Our target is the DUF5615 family PIN-like protein from Halorutilus salinus.

Here is its sequence: MGFVADEHVPSAVINALRSKGYNVLHAPEVYAQGDDDPELLQNCAKDGRVLLTNDRDFVRLADEKEHSGVIIYTDQKRPPREVLRAVIRIDDAYSGNLKNRTVWLGGWV

And here is the starting nanobody, numbered sequentially along the chain: QVQLQESGGGLVQAGGSLRLSCAASGSVFSIVAAGWYRQAPGKQRELVAHSASGRAPEYADSVKGRFTISRDNAKNTVYLQMNSLKPEDTAVYYCNAVIRDYYGRYNDYWGQGTQVTVSS

Modelled complex:
Amino acid sequence: MGFVADEHVPSAVINALRSKGYNVLHAPEVYAQGDDDPELLQNCAKDGRVLLTNDRDFVRLADEKEHSGVIIYTDQKRPPREVLRAVIRIDDAYSGNLKNRTVWLGGWV
Amino acid sequence: QVQLQESGGGLVQAGGSLRLSCAASGSVFSIVAAGWYRQAPGKQRELVAHSASGRAPEYADSVKGRFTISRDNAKNTVYLQMNSLKPEDTAVYYCNAVIRDYYGRYNDYWGQGTQVTVSS
């Protein structure tokens, strides 16, 4: 399971995922400044990567478009280790495939 | 297809220096971001240093002022200059890089690691 973390995901969460050996792109590192939400979701889908975001706007977009998965995590105060544990549980439960699924991280902590 | 290969590890006395290299080969248009991670026996892998274009480098607190990440874009190589080495720096060091290929696509890659051992 590969990820794109949007601009608001804390670096500590990204580093926790990478330290477990996950493949993670950070959107500001690889996408143009000023890309809007539909463009970000489209880029993630082209790359076959799960979008990790705290932005609820992606729920509606994910219902309208094909994608490789969206994980919504809205509580930015969660310890990075707790976020990582939830991601591992999601990965296990879906056998690494979140195609066209929106998953709320809070239900997996 | 891209491969990362770390080199420059080895045995060094405390207080000494090493320079690690991470050479990227294959379809490499540019290295966009890179980092060094390390894993000591019985511990989880941890971030050591990270560099992305247009941003100041980021360092773990335990290495600030002693380690410097840098890149040579002409050689598609990332470096970690490690000074004032301590026994607690002993670990396998891994390179991670975000690479843009010749088709404009982005992917991230891991190297296989290089051992650094610091003796007292």
């Amino acid at each position: 399971m590969g990820f794109v973390a949007d601009e608001h995901v804390p670096s500590a969460v990204i580093n926790a995922l990478r330290s477990k050996g996950y493949n993670v792109l950070h959107a500001p590192e690889v996408y143009a400044q000023g890309d809007d939400d539909p463009e970000l979701l489209q880029n993630c889908a082209k790359d076959g990567r799960v979008l990790l975001t705290n932005d609820r706007d992606f729920v509606r977009l994910a219902d309208e478009k094909e994608h490789s998965g969206v994980i919504i995590y809205t509580d930015q105060k969660r310890p990075p280790r707790e976020v990582l544990r939830a991601v591992i549980r999601i990965d296990d439960a879906y056998s690494g495939n979140l195609k066209n699924r929106t998953v709320w991280l809070g239900g997996w902590v | 297809q891209v491969q990362l290969q770390e080199s420059g590890g080895g045995l060094v006395q405390a207080g000494g220096s090493l320079r690690l290299s991470c050479a990227a080969s294959g379809s490499v248009f540019s290295i966009v971001a890179a980092g060094w991670y390390r894993q000591a026996p019985g511990k989880q892998r941890e971030l050591v240093a990270h560099s992305a274009s247009g941003r100041a480098p980021e360092y773990a607190d335990s290495v600030k002022g002693r380690f410097t990440i840098s890149r040579d874009n002409a050689k598609n190589t990332v470096y970690l200059q490690m000074n004032s080495l301590k026994p607690e720096d002993t670990a396998v060091y891994y390179c991670n890089a975000v690479i843009r290929d010749y088709y404009g696509r982005y992917n991230d890659y891991w190297g296989q690691g290089t051992q650094v051992t610091v003796s007292s």

Every structure and binding effect here is a model prediction, so experiments might tell a different story.

## Round 1

Let's talk about p.Asn96Lys, p.Tyr106Phe and p.Asp108Tyr, all in the binder's CDR3 loop. Together they badly hurt predicted binding. In the parent, our best design so far, Asp108 forms a salt bridge with target Arg49 and hydrogen bonds with target Asn23 and the Val24 backbone. Binder Tyr106 rests on target Val30, while binder Asn96 grazes target Arg18. The variant cannot be placed reliably, so its contacts are unknown.

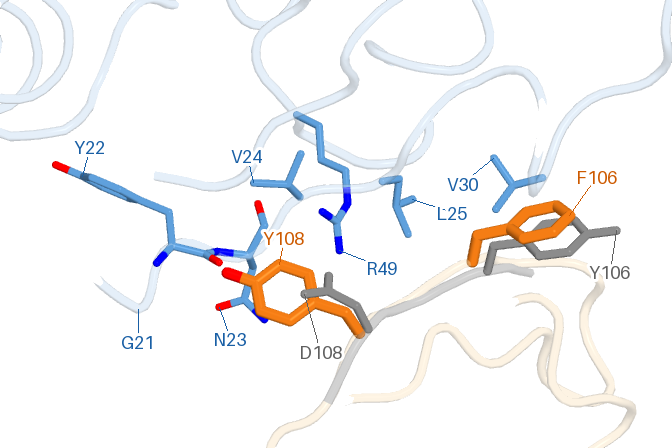
Here are p.Asp108Tyr and p.Tyr106Phe laid onto the parent's pose, with old side chains gray, new ones orange, and target residues, including Asn23, Val30 and Arg49, blue. In every panel, a dashed line is a polar contact in that particular model; the description keeps to bonds found in a majority of the models.

## Round 2

Carrying p.Ala33Arg in CDR1 and p.Asp108His, the binder is predicted to bind far less well than the parent. Its Ala33 only brushes target Glu29, and although arginine could in principle pair with that acid, no dependable pose emerges. Histidine gives up the negative charge facing target Arg49, but we cannot separate the two effects.

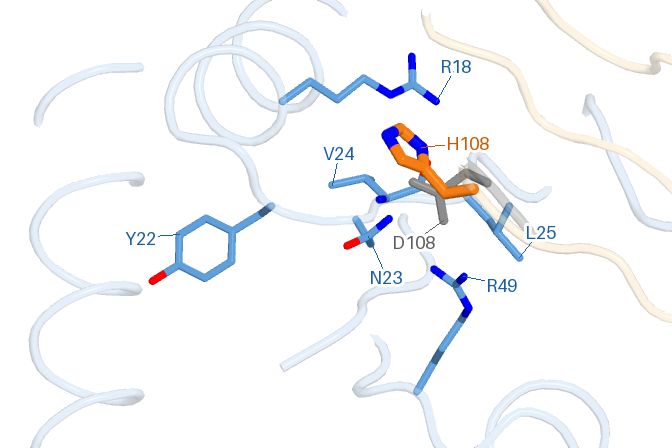
We see p.Asp108His superimposed on the parent's pose, beside target Arg18, Asn23 and Arg49.

## Round 3

On this prediction, p.Ala52Arg, p.Arg55Leu and p.Asp108Tyr would make binding much weaker. In the parent's CDR2, Ala52 sits against target Glu29, and Arg55 skims target His26 and Pro28. We have moved a positive charge within that loop and again removed the binder's well-connected aspartate. Without a trustworthy pose, the cause stays open.

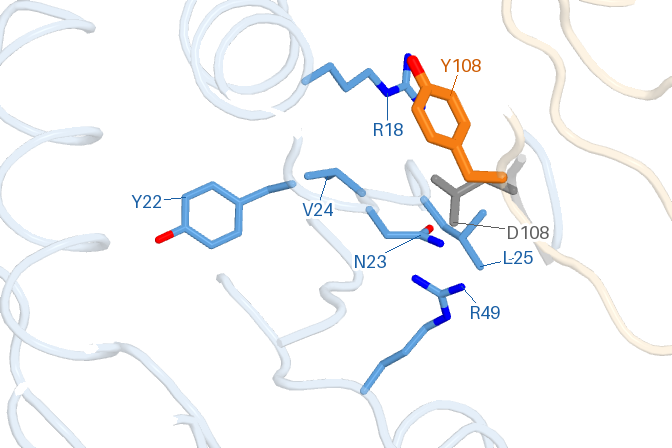
This is p.Asp108Tyr with target Arg18, Asn23, Leu25 and Arg49.

## Round 4

Let's take p.Ala52Val, p.Tyr106Asn and p.Asn107Tyr. They sharply reduce modelled binding. The binder loses the ring lying on target Val30 and gains one next door, where its Asn107 hardly reaches target Leu25 and Arg49. It also adds bulk beside target Glu29. Losing nonpolar contact with Val30 may matter, but the variant's placement is too uncertain to tell.

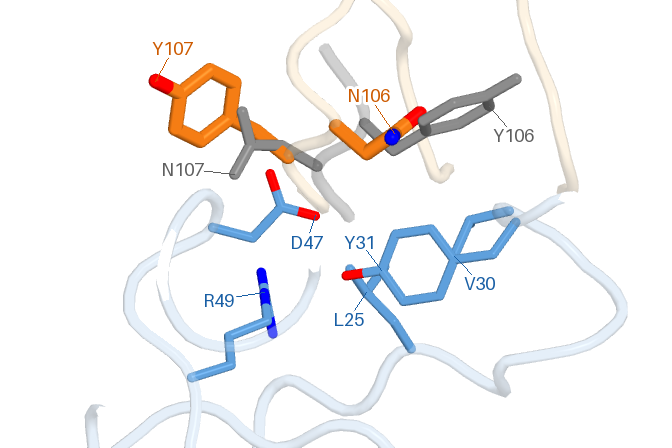
Mutations p.Tyr106Asn and p.Asn107Tyr appear with target Leu25, Val30 and Arg49.

## Round 5

With p.Asp108Tyr alone, the binder is impaired in predicted binding relative to the parent. No reliable pose results, but tyrosine cannot reproduce the salt bridge to target Arg49, and its ring may fit poorly beside target Asn23 and Leu25. The setback is smaller than in rounds 1 and 3, suggesting that the accompanying mutations there add harm.

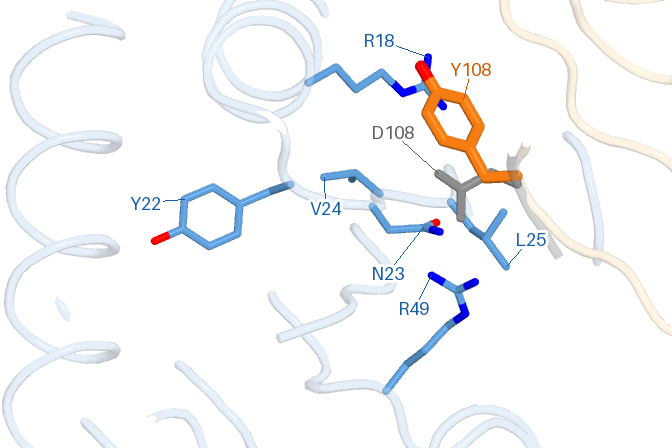
Around p.Asp108Tyr we see target Asn23, Val24, Leu25 and Arg49.

## Round 6

By this calculation, p.Val98Phe in CDR3 would make binding far weaker. The parent's Val98 makes a hydrophobic contact with target Leu25. Phenylalanine is also hydrophobic but considerably larger, so crowding is a reasonable inference, though we have no credible pose to confirm it.

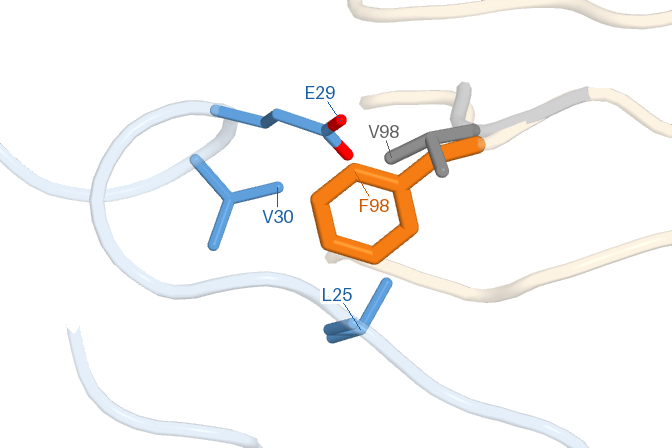
Here p.Val98Phe is overlaid on the parent's pose, near target Leu25, Glu29 and Val30.

## Round 7

Let's talk about p.Asp108Leu. It helps predicted binding, and this variant becomes the parent. Leucine gives up the salt bridge to target Arg49 and the hydrogen bond to target Val24, but keeps a backbone hydrogen bond to target Asn23 and nestles against both that residue and target Arg18. In the framework, binder Tyr37 shifts from target Arg18 to Ser19, and binder Arg45 loses its backbone hydrogen bond to that serine.

So the negative charge is dispensable. Perhaps leucine fits the nonpolar part of target Arg18 in a way that a rigid ring cannot.

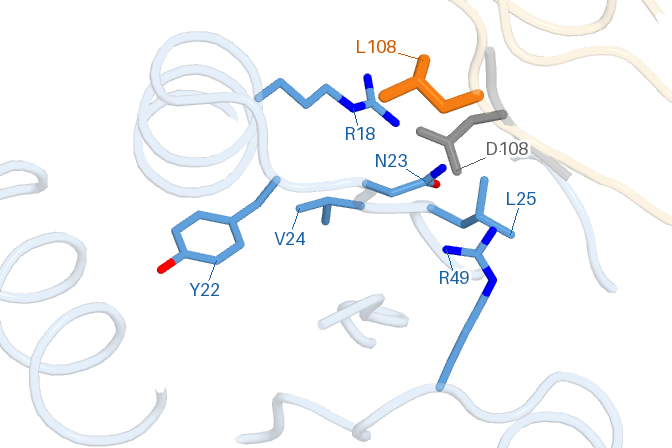
This view shows p.Asp108Leu among target Arg18, Asn23, Val24 and Arg49.

## Round 8

Carrying p.His50Glu, p.Val98Leu and p.Tyr106Met, the binder falls far below the parent in computed binding. Its CDR2 residue His50 lies at the edge of contact with target Asn15, Arg18 and Glu29, so a glutamate there might be repelled by Glu29. The other mutations reshape the side chains meeting target Leu25 and Val30. The new contacts cannot be determined.

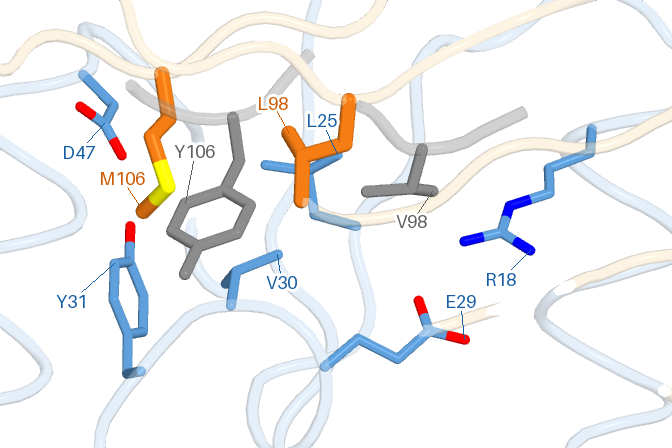
We see p.Tyr106Met and p.Val98Leu with target Leu25, Glu29 and Val30.

## Round 9

On this prediction, p.His50Asn, p.Arg55Lys and p.Val98Leu would weaken binding greatly. The parent's His50 and Arg55 make only glancing contacts, whereas its Val98 presses on target Leu25. We again get no convincing pose. Leucine at binder position 98 is a suspect shared with round 8, but both rounds also replace His50.

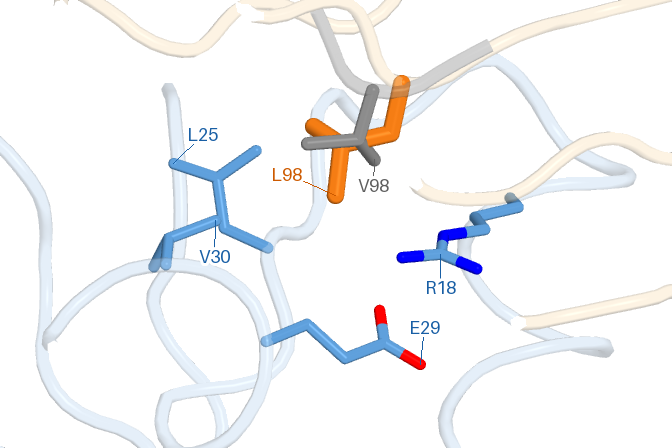
Here is p.Val98Leu beside target Arg18, Leu25, Glu29 and Val30.

## Round 10

Let's turn to p.Val32Asn in CDR1 and p.Ala52Ile in CDR2. They improve predicted binding, and both are carried forward. In the parent, both positions scarcely reach target Glu29. Now binder Asn32 hydrogen bonds to its backbone, and binder Ile52 lies against target Pro28 and Glu29. An amide for an exposed backbone and a larger hydrophobe for a proline both make chemical sense, though neither is tested alone.

Elsewhere, binder Arg55 meets target Pro28 and binder Val98 meets target Glu29. Target Ser19 regains its hydrogen bond with binder Arg45 but loses contact with binder Tyr37.

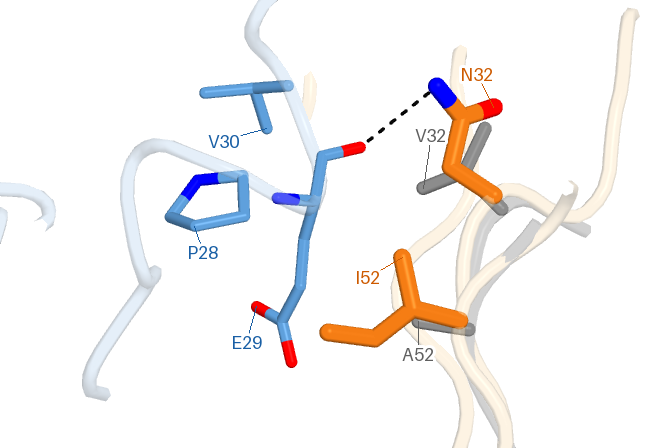
Mutations p.Ala52Ile and p.Val32Asn are shown with target Pro28, Glu29 and Val30.

## Round 11

With p.Asn32Arg, p.Tyr106His and p.Leu108Pro, the binder is expected to bind much more weakly than the parent. We replace the amide bonded to target Glu29, the ring on target Val30 and the leucine against target Arg18 and Asn23. Proline also removes a backbone hydrogen-bond donor and may distort CDR3, but no pose is firm enough to check.

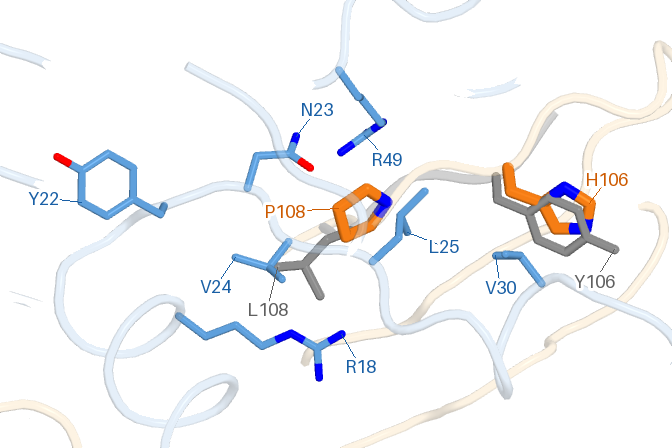
This close-up shows p.Leu108Pro and p.Tyr106His with target Arg18, Asn23 and Val30.

## Round 12

As modelled, p.Ala33Tyr and p.Ile52Tyr would make binding far weaker. Both tyrosines still touch target Glu29, as the parent's residues do. However, binder positions 52 and 55 stop packing against target Pro28, and binder His50 loses a hydrogen bond it makes to target Glu29 in the parent. Two large rings may be more than this patch can accommodate.

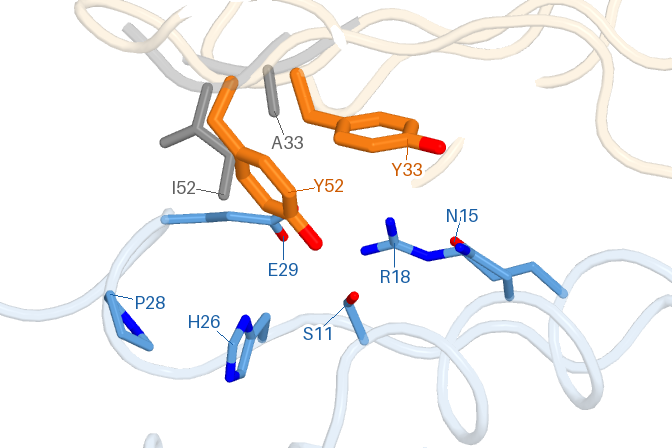
Here are p.Ile52Tyr and p.Ala33Tyr near target His26, Pro28 and Glu29.

## Round 13

Let's consider p.Glu58Asp, p.Tyr106Pro and p.Asn107Thr. They strengthen predicted binding, and all three enter the parent. Where binder Tyr106 rests only on target Val30, Pro106 contacts target Leu25, Val30 and Asp47, with a backbone hydrogen bond to target Arg49. Binder Thr107 gives up the asparagine's hydrogen bond to that arginine, and binder position 58 goes from grazing target Ser11 to no lasting contact.

Binder Arg100 gains a hydrogen bond to the target's Val30 backbone, and binder Leu108 recovers its backbone bond to target Asn23, while some packing on target Ser19, Asn23 and Pro28 is lost. Proline may hold CDR3 in a suitable shape, but this round doesn't isolate it.

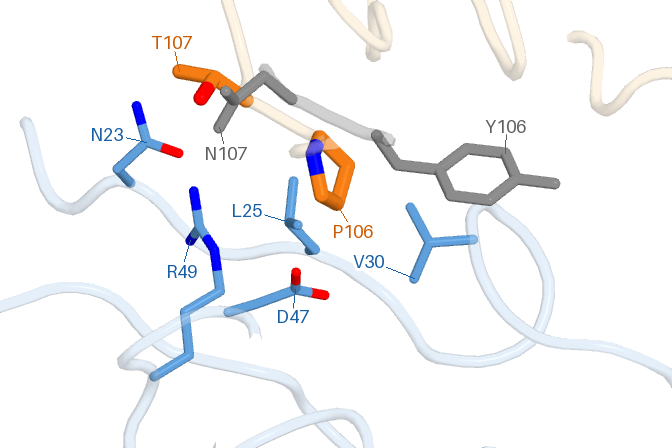
We see p.Tyr106Pro and p.Asn107Thr with target Leu25, Val30, Asp47 and Arg49.

## Round 14

Carrying p.Asn96Val, the binder improves on the parent in computed binding, so the mutation stays. Binder Asn96 only brushes target Arg18, and valine makes no persistent target contact, although binder His50 gains packing against target Glu29. Direct contacts don't explain the gain; valine may support the strand at the base of CDR3.

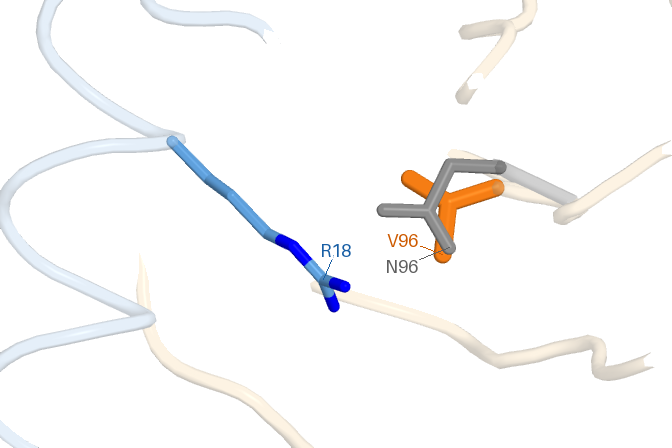
This is p.Asn96Val with target Arg18.

## Round 15

On this prediction, p.Asn32Arg would make binding weaker. The asparagine's hydrogen bond to the target's Glu29 backbone disappears, and arginine merely skims target Glu29, Val30 and Tyr31. You might expect a salt bridge, but none appears. A short amide with the right reach seems more useful here than an opposite charge.

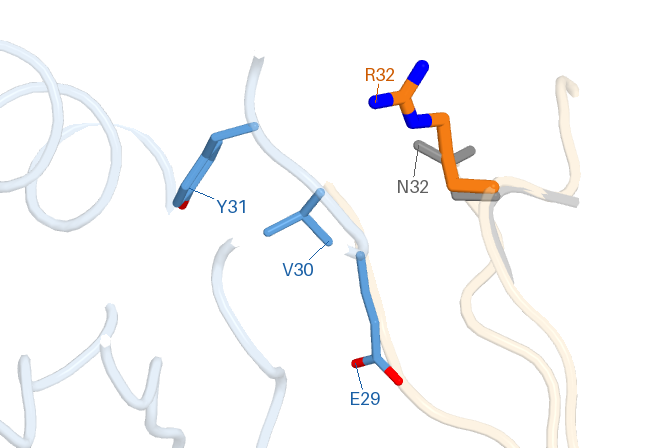
Here p.Asn32Arg appears beside target Glu29, Val30 and Tyr31.

## Round 16

Let's look at p.Val98Phe, p.Pro106Leu and p.Thr107Tyr. They severely hurt modelled binding. The parent's Val98 and Pro106 both lean on target Leu25, while its Thr107 hardly touches it. All three side chains grow, and the binder can no longer be placed with confidence. Given round 6, phenylalanine is a plausible contributor.

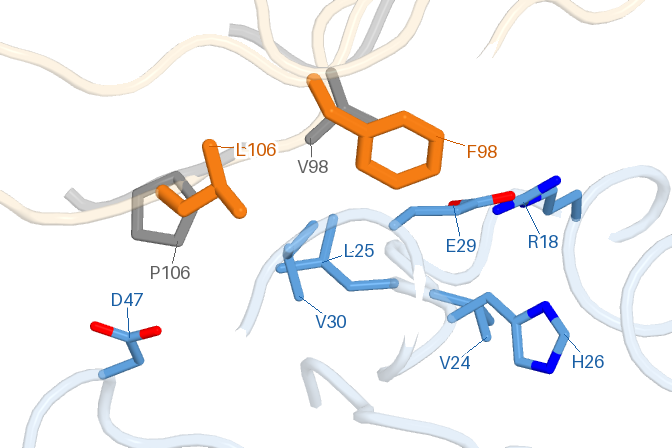
Mutations p.Val98Phe and p.Pro106Leu are drawn with target Leu25, Glu29, Val30 and Asp47.

## Round 17

With p.Ser53Arg and p.Arg55Lys in CDR2, the binder is essentially unchanged in predicted binding, and we keep the parent. Neither residue at binder position 53 holds a target contact, and both at 55 just graze target Pro28 and Gln33. These positions appear peripheral.

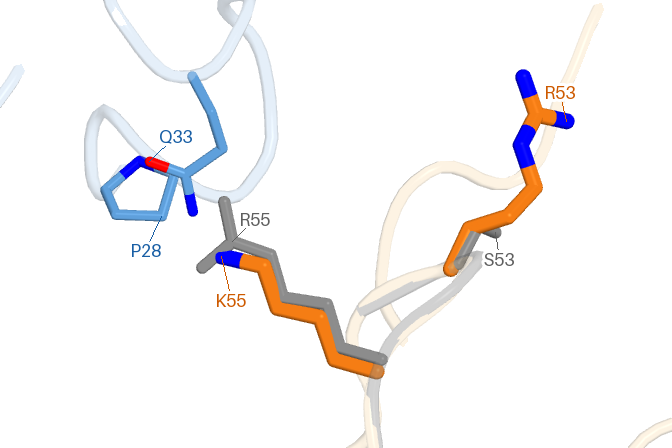
We see p.Arg55Lys and p.Ser53Arg with target Pro28 and Gln33.

## Round 18

By this calculation, p.Arg55Lys and p.Pro106Tyr would make binding weaker. Tyrosine keeps the backbone bond to target Arg49 and the contact with target Val30, even adding a hydrogen bond to Val30's backbone. But packing on target Leu25 and Asp47 goes, as does binder Arg100's bond to target Val30. Binder Lys55 remains marginal and is tolerated in round 17, so losing proline is the likelier cause.

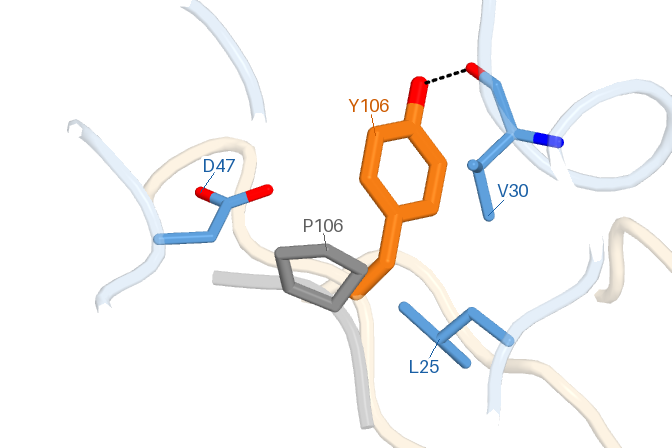
This view shows p.Pro106Tyr with target Leu25, Val30 and Asp47.

## What this target wants

The best design overall comes from round 14: QVQLQESGGGLVQAGGSLRLSCAASGSVFSINAAGWYRQAPGKQRELVAHSISGRAPDYADSVKGRFTISRDNAKNTVYLQMNSLKPEDTAVYYCVAVIRDYYGRPTLYWGQGTQVTVSS

It carries p.Val32Asn, p.Ala52Ile, p.Glu58Asp, p.Asn96Val, p.Tyr106Pro, p.Asn107Thr and p.Asp108Leu. Its modelled interface is confident, and its predicted binding is far better than the starting design's.

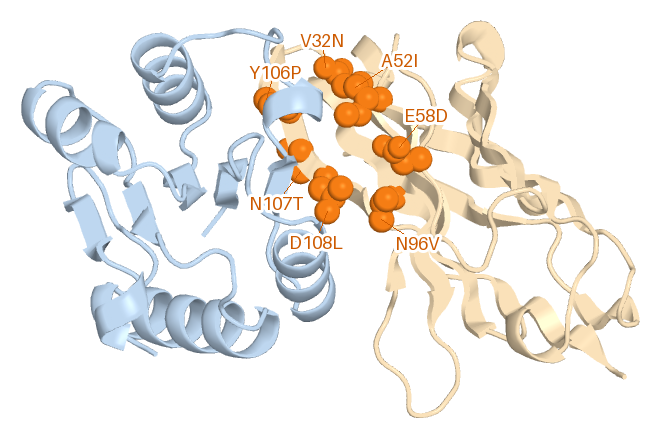
The whole final complex shows the target in pale blue, the binder in pale orange, and side chains that differ from the start as orange spheres.

Around target Pro28 and Glu29, the predictions favor a binder with a short amide at 32, a small alanine at 33, a hydrogen-bonding histidine at 50 and a branched hydrophobe at 52. Around target Leu25 and Val30, they favor the binder's compact Val98 and Pro106, with its Arg100 bonding to the target backbone. Target Arg18 is met by nonpolar surfaces from binder Leu108 and Trp110, and target Asn15 by a hydrogen bond from binder Tyr37, although Tyr37, Arg100 and Trp110 are never varied. Valine is favored at binder position 96, apparently indirectly.

As for what to avoid, the predictions argue against binder Phe98, Tyr108 and Arg32 individually, against paired tyrosines at 33 and 52, and probably against giving up Pro106. They favor closely fitting aliphatic side chains and hydrogen bonds involving the backbone over added aromatic bulk or charge.